Engineer: The target is a phage tail assembly protein from Zoogloea, possibly just one domain of it.

Target sequence: MTATTNTTAGKAGSLTTVELDHPITRGETEIRSVQIRKPKAGDLRGVSLSDLFDMKADTVMAVLPRVSTPTLAPHEINQLEVADLFKFSVRLVAVLLPAEAQQEVTQLGLN

Starting minibinder: SSEEEDLREFKRAMRKKRKKLEAKMEELEEIYEELEEGGEDEEEKIKRAEKVINEIAEINFEIAKLISEYGRKDFEYEASQ

Analyst: Every structure and binding outcome here is predicted by computation, not measured.

Engineer: Round 1 is F75P. The binder's F75, in its second helix, rests against target L49 and F53. Is the variant predicted to bind more strongly?

Analyst: No, it appears to bind far more weakly, with no reliable pose. Proline removes the aromatic ring and probably disrupts the helix too. The starting design remains the incumbent.

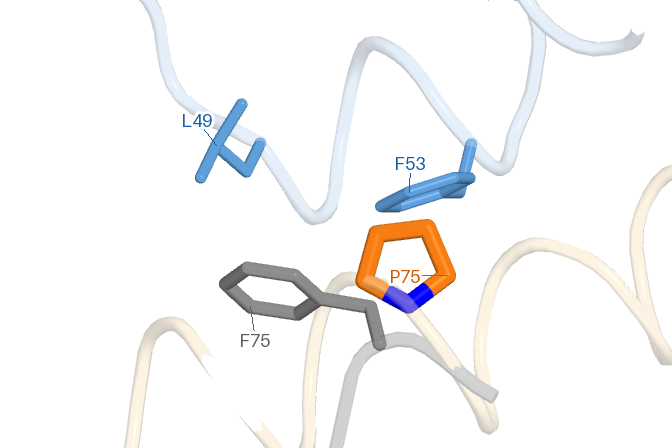
F75P overlaid on the earlier pose near target L49 and F53, with the old side chain gray, the new one orange and target residues blue. Only one of the repeated predictions is pictured each time, with dashes for its possible hydrogen bonds; the text goes by what most predictions agree on, which may be fewer bonds.

Engineer: Round 2 is F10H+N60V. F10, in the first helix, touches target A101 and E104, while N60 touches target F86. Is this expected to enhance or reduce affinity?

Analyst: Expected to reduce it sharply, leaving the pose uncertain. Histidine is more polar than phenylalanine and valine is a poor helix former, so either could be responsible.

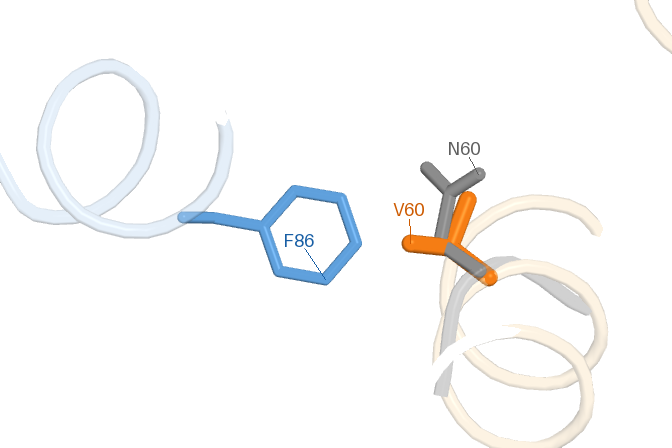
N60V overlaid near target F86.

Engineer: Round 3 is I67T. I67 nestles among target M55, V93 and V105. Gain, loss or wash?

Analyst: A large predicted loss, with no dependable placement. Threonine is smaller and brings a hydroxyl into a greasy patch, which likely spoils the packing.

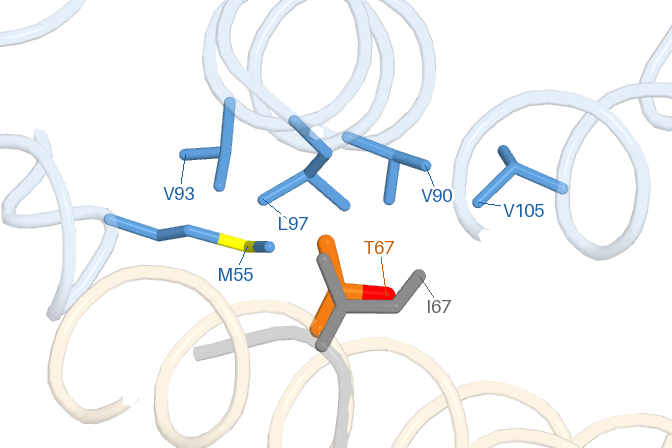
I67T overlaid near target M55, V93 and V105.

Engineer: Round 4 is E22A+R72Q. E22 has no steady target contact, while R72 hydrogen-bonds to target S50 and forms a salt bridge with D54. Is this a stronger binder in the prediction?

Analyst: No, a much weaker one, without a trustworthy pose. Losing the positive charge opposite D54 is the likelier cause, though the mutations aren't separated.

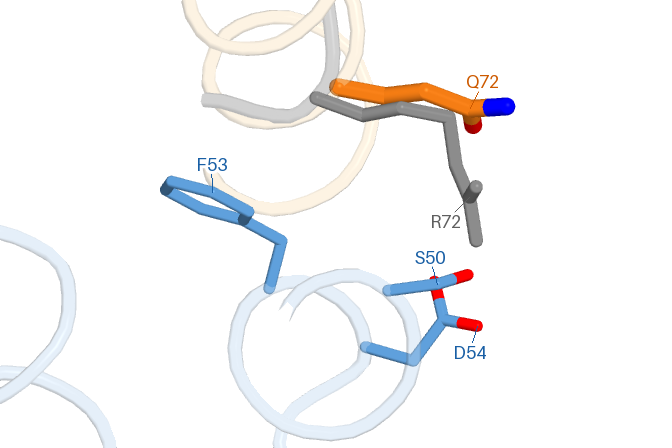
R72Q overlaid near target S50, F53 and D54.

Engineer: Round 5 is F75D, again replacing the ring beside target L49 and F53. Where does it land relative to the incumbent?

Analyst: Far below it in the prediction, with the pose unresolved. A short, charged side chain presumably makes a poor partner for those hydrophobic residues.

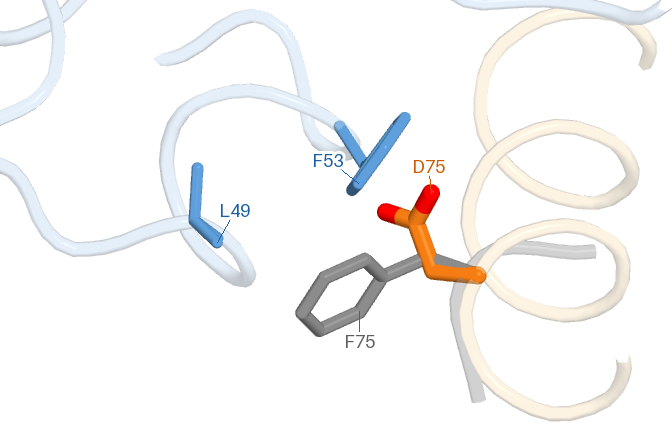
F75D overlaid near target L49 and F53.

Engineer: Round 6 is R12I+G71A. R12 has no consistent contact, and G71 only grazes target F53 and L97. Is the variant predicted to bind more strongly?

Analyst: Yes, it appears to, and it becomes the incumbent. I12 stays off the target, while A71 packs against F53. Binder F61 also reaches target F86, and R72 adds a hydrogen bond to the S50 backbone. Alanine plausibly fills a small gap and steadies the helix, but I12 may contribute too.

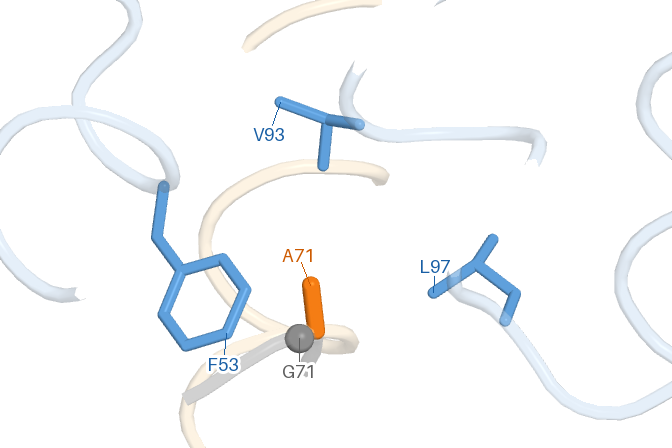
G71A with target F53, V93 and L97.

Engineer: Round 7 is I67V+S68D. I67 sits against target M55, V93 and V105, and S68 hydrogen-bonds to the backbone of target F53. Should we expect higher or lower affinity?

Analyst: Much lower is expected, and no convincing pose emerges. Valine may underfill the hydrophobic patch, while aspartate gives up the hydroxyl and puts a negative charge near target D54.

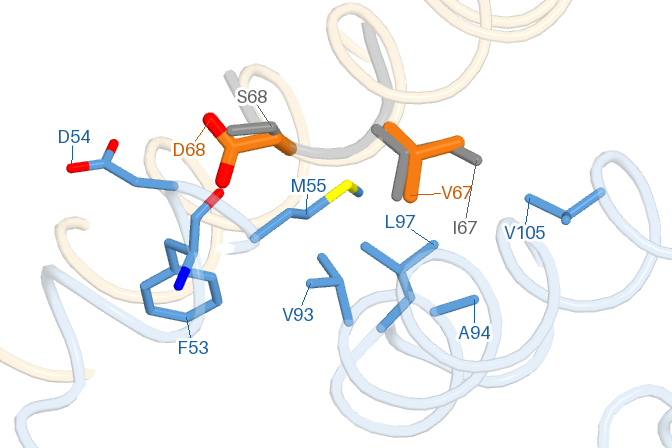
I67V+S68D with target F53, D54, M55, V93 and V105.

Engineer: Round 8 is K17Q+A79Q. Neither original residue keeps in touch with the target. Gain, loss or wash?

Analyst: A predicted wash, so the incumbent stays. Neither glutamine engages the target, which probably explains the tolerance. Elsewhere, binder N60 gains packing against F86 and R15 loses its packing against E104.

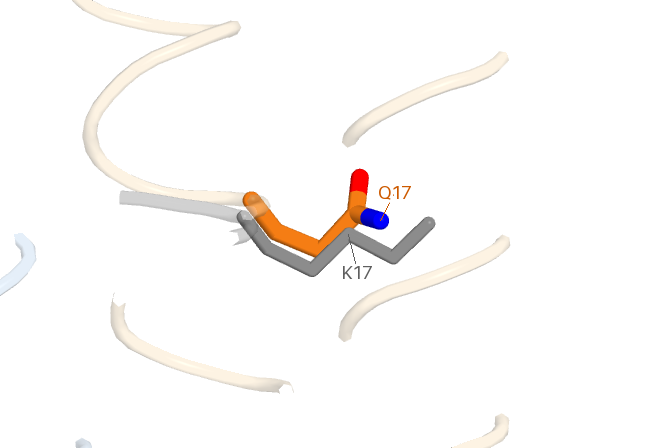
K17Q, with no target residue close enough to draw.

Engineer: Round 9 is Y70I+F75K. Y70 lies against target L97 and A101, and F75 against L49 and F53. Is the modelled binding stronger?

Analyst: No, far weaker, with no credible placement. Two aromatic rings leave hydrophobic surfaces at once. That fits the earlier losses at 75, but leaves Y70's own importance unsettled.

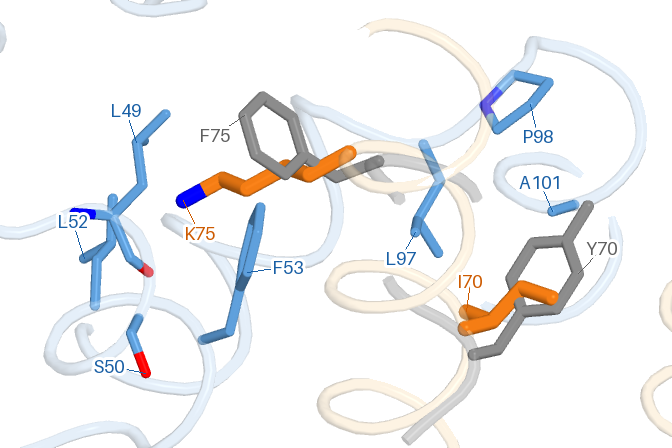
Y70I+F75K overlaid near target L49, F53, L97 and A101.

Engineer: Round 10 is E22K+N60I. E22 is off the interface, and N60 now just brushes target F86. How does this compare with the incumbent?

Analyst: It is predicted to land below it. K22 makes no steady contact. I60 does pack against F86, but binder F61 loses that contact, K11 stops packing against E100, and R72 loses its bond to the S50 backbone. One added hydrophobic contact apparently doesn't offset those losses.

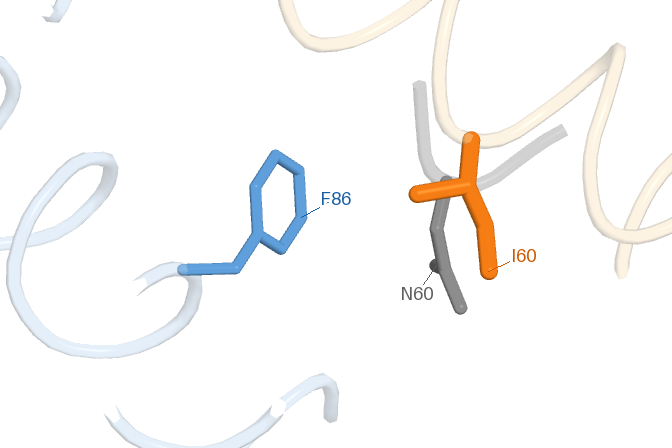
N60I with target F86.

Engineer: Round 11 is R15K+A64M. R15 packs against target E104 and forms a salt bridge with it, while A64 touches target M55 and F86. Is tighter binding predicted?

Analyst: No, it appears weaker. K15 loses hold of E104, and M64 keeps alanine's partners. Binder F10 gains contact with E104, while F61 leaves F86. Lysine's shorter reach may cost the salt bridge, though methionine could share the blame.

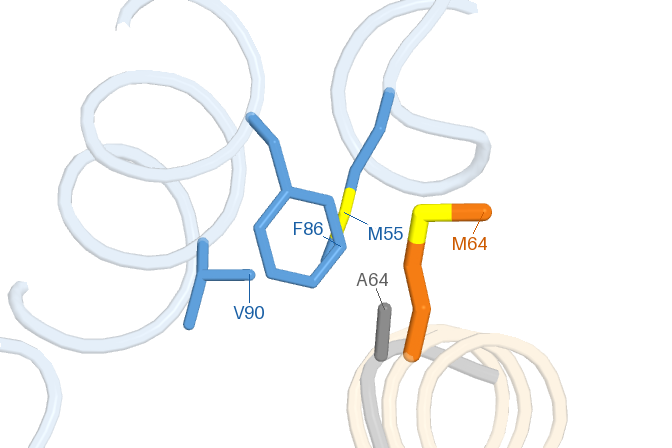
A64M with target M55, F86 and V90.

Engineer: Round 12 is K11Y+A64Y. K11 touches target E100 and E104, with a salt bridge to E100. A64 faces target M55 and F86. Is this expected to enhance or reduce affinity?

Analyst: Expected to reduce it greatly, with no reliable pose. Tyrosine at 11 gives up the charge pairing, and a rigid ring at 64 may crowd the target.

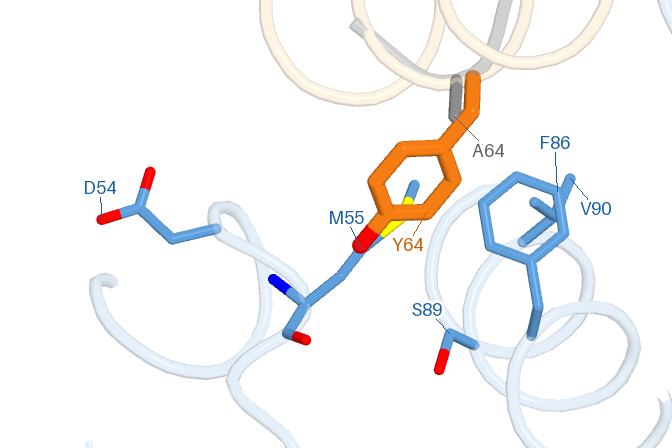
A64Y overlaid near target M55, F86 and V90.

Engineer: Round 13 is R15H+A71K. R15 pairs with target E104, and A71 tucks against target F53. Gain, loss or wash?

Analyst: A heavy predicted loss, and the placement is uncertain. Histidine is short and mostly neutral, a poor match for E104. Lysine at 71 probably forces bulk and charge into a tight hydrophobic spot. Either could suffice.

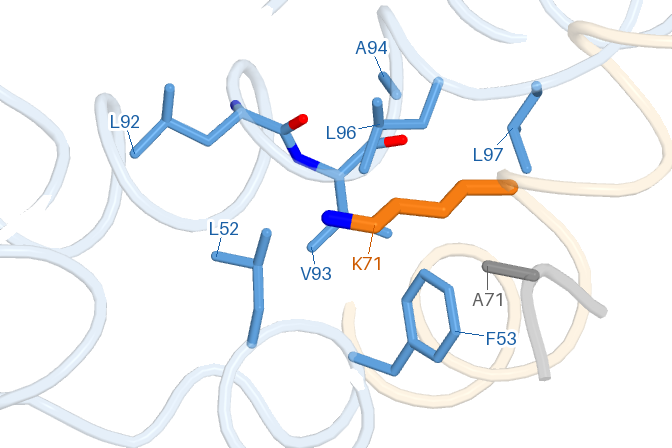
A71K overlaid near target F53, V93, L96 and L97.

Engineer: Round 14 is R18Q. R18 lies along target Q107 and L108. Does the prediction make this a stronger binder?

Analyst: No, a far weaker one, lacking a dependable pose. R18 has no salt bridge to lose, so its long side chain may matter for covering those residues. The contacts alone don't explain so large a drop.

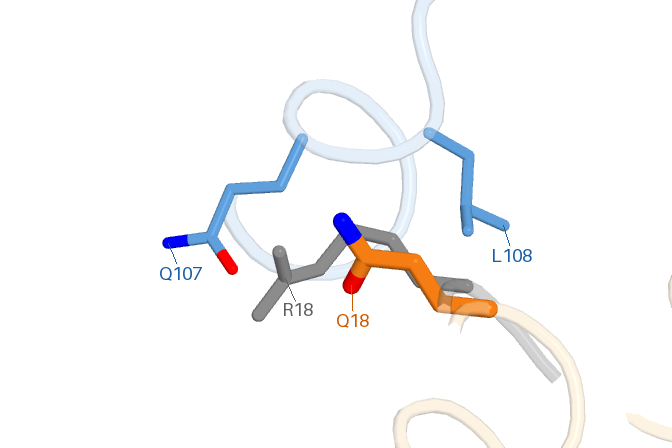
R18Q overlaid near target Q107 and L108.

Engineer: Round 15 is D74Y. D74 touches target P98. Where does the variant land relative to the incumbent?

Analyst: Above it in the prediction, so it takes over. Y74 keeps the P98 contact and binder Y70 gains one, although K11 stops packing against E100. Aromatic rings stack well on proline, so tyrosine likely suits this nonpolar loop better than aspartate.

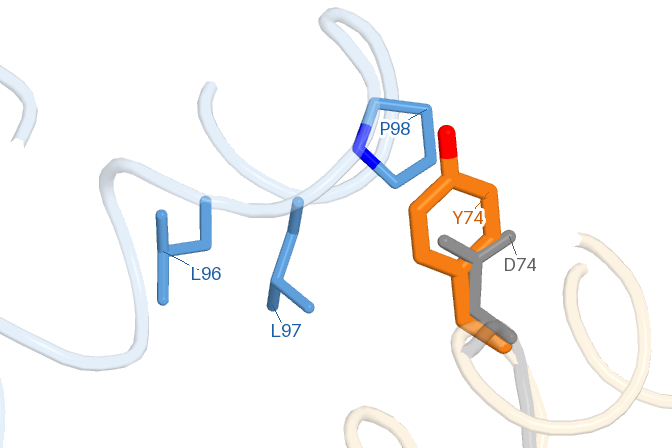
D74Y with target L96, L97 and P98.

Engineer: Round 16 is L35I+F75L. L35 has no steady target contact, and F75 currently rests on target F53. Is the variant predicted to bind more strongly?

Analyst: No, it appears weaker. I35 stays off the interface, while L75 touches both L49 and F53. Leucine retains a pose, unlike the other replacements at 75, but may not match ring-to-ring packing. L35I could also cost something.

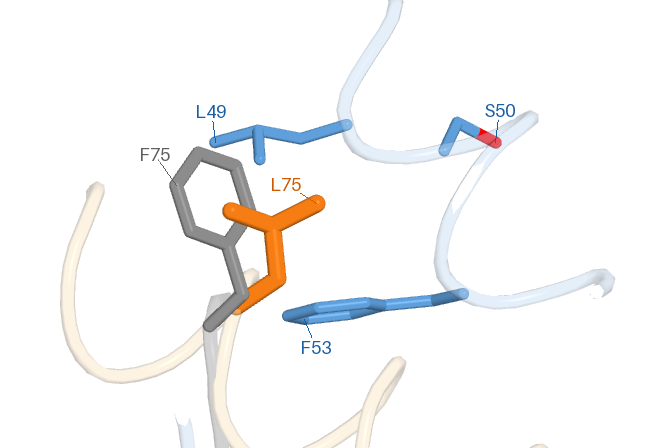
F75L with target L49, S50 and F53.

Engineer: Round 17 is A64K+R72K. A64 touches target M55 and F86. R72 hydrogen-bonds to the side chain and backbone of target S50 and forms a salt bridge with D54. Is affinity expected to rise or fall?

Analyst: Expected to rise, making this the incumbent. K64 packs against M55 and F86, presumably through its flexible hydrocarbon stem. K72 gives up the S50 bonds but keeps the salt bridge and gains packing against F53. That suggests charge matters more at 72 than those bonds, though neither mutation can be credited alone.

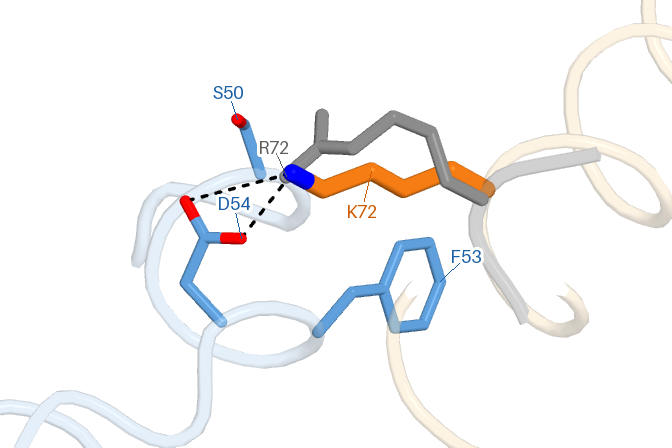
R72K with target S50, F53 and D54.

Engineer: Which design is best overall?

Analyst: That one, carrying R12I+A64K+G71A+R72K+D74Y. It is predicted to bind far better than the start, with a confidently modelled interface.

Final sequence: SSEEEDLREFKIAMRKKRKKLEAKMEELEEIYEELEEGGEDEEEKIKRAEKVINEIAEINFEIKKLISEYAKKYFEYEASQ

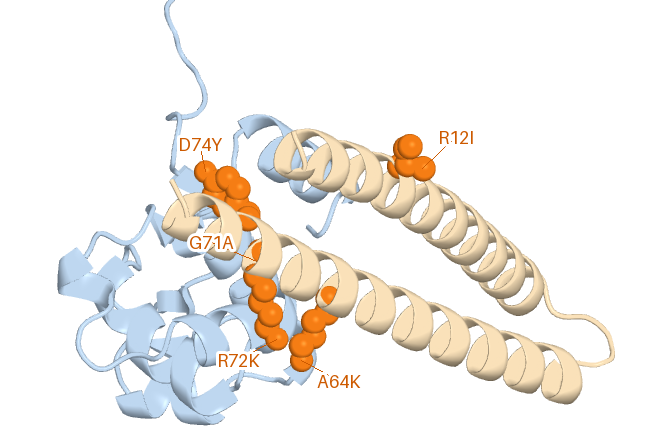
The final complex, with the target pale blue, the binder pale orange and side chains that differ from the start as orange spheres.

Engineer: What does this target want from a binder?

Analyst: The predictions favor a hydrophobic center with matched charges around it. On the binder's second helix, that means isoleucine at 67 against target M55, V90, V93 and V105, and a small alanine at 71 against F53. Aromatic rings suit 70, 74 and 75, covering the target's L96 to P98 stretch and F53. Serine at 68 supplies hydrogen bonds, and a positive residue at 72 meets D54. Position 64 accepts lysine, at least alongside K72.

On the first helix, the favored designs keep F10 and M14 against the target's A101 to L108 stretch, K11 and R15 paired with E100 and E104, and R18 along Q107 and L108.

The clearest things to avoid are proline or aspartate at 75, threonine at 67 and glutamine at 18. Paired mutations also caution, less directly, against bulk at 71, tyrosine at 64, valine or isoleucine at 60, and giving up the salt bridges.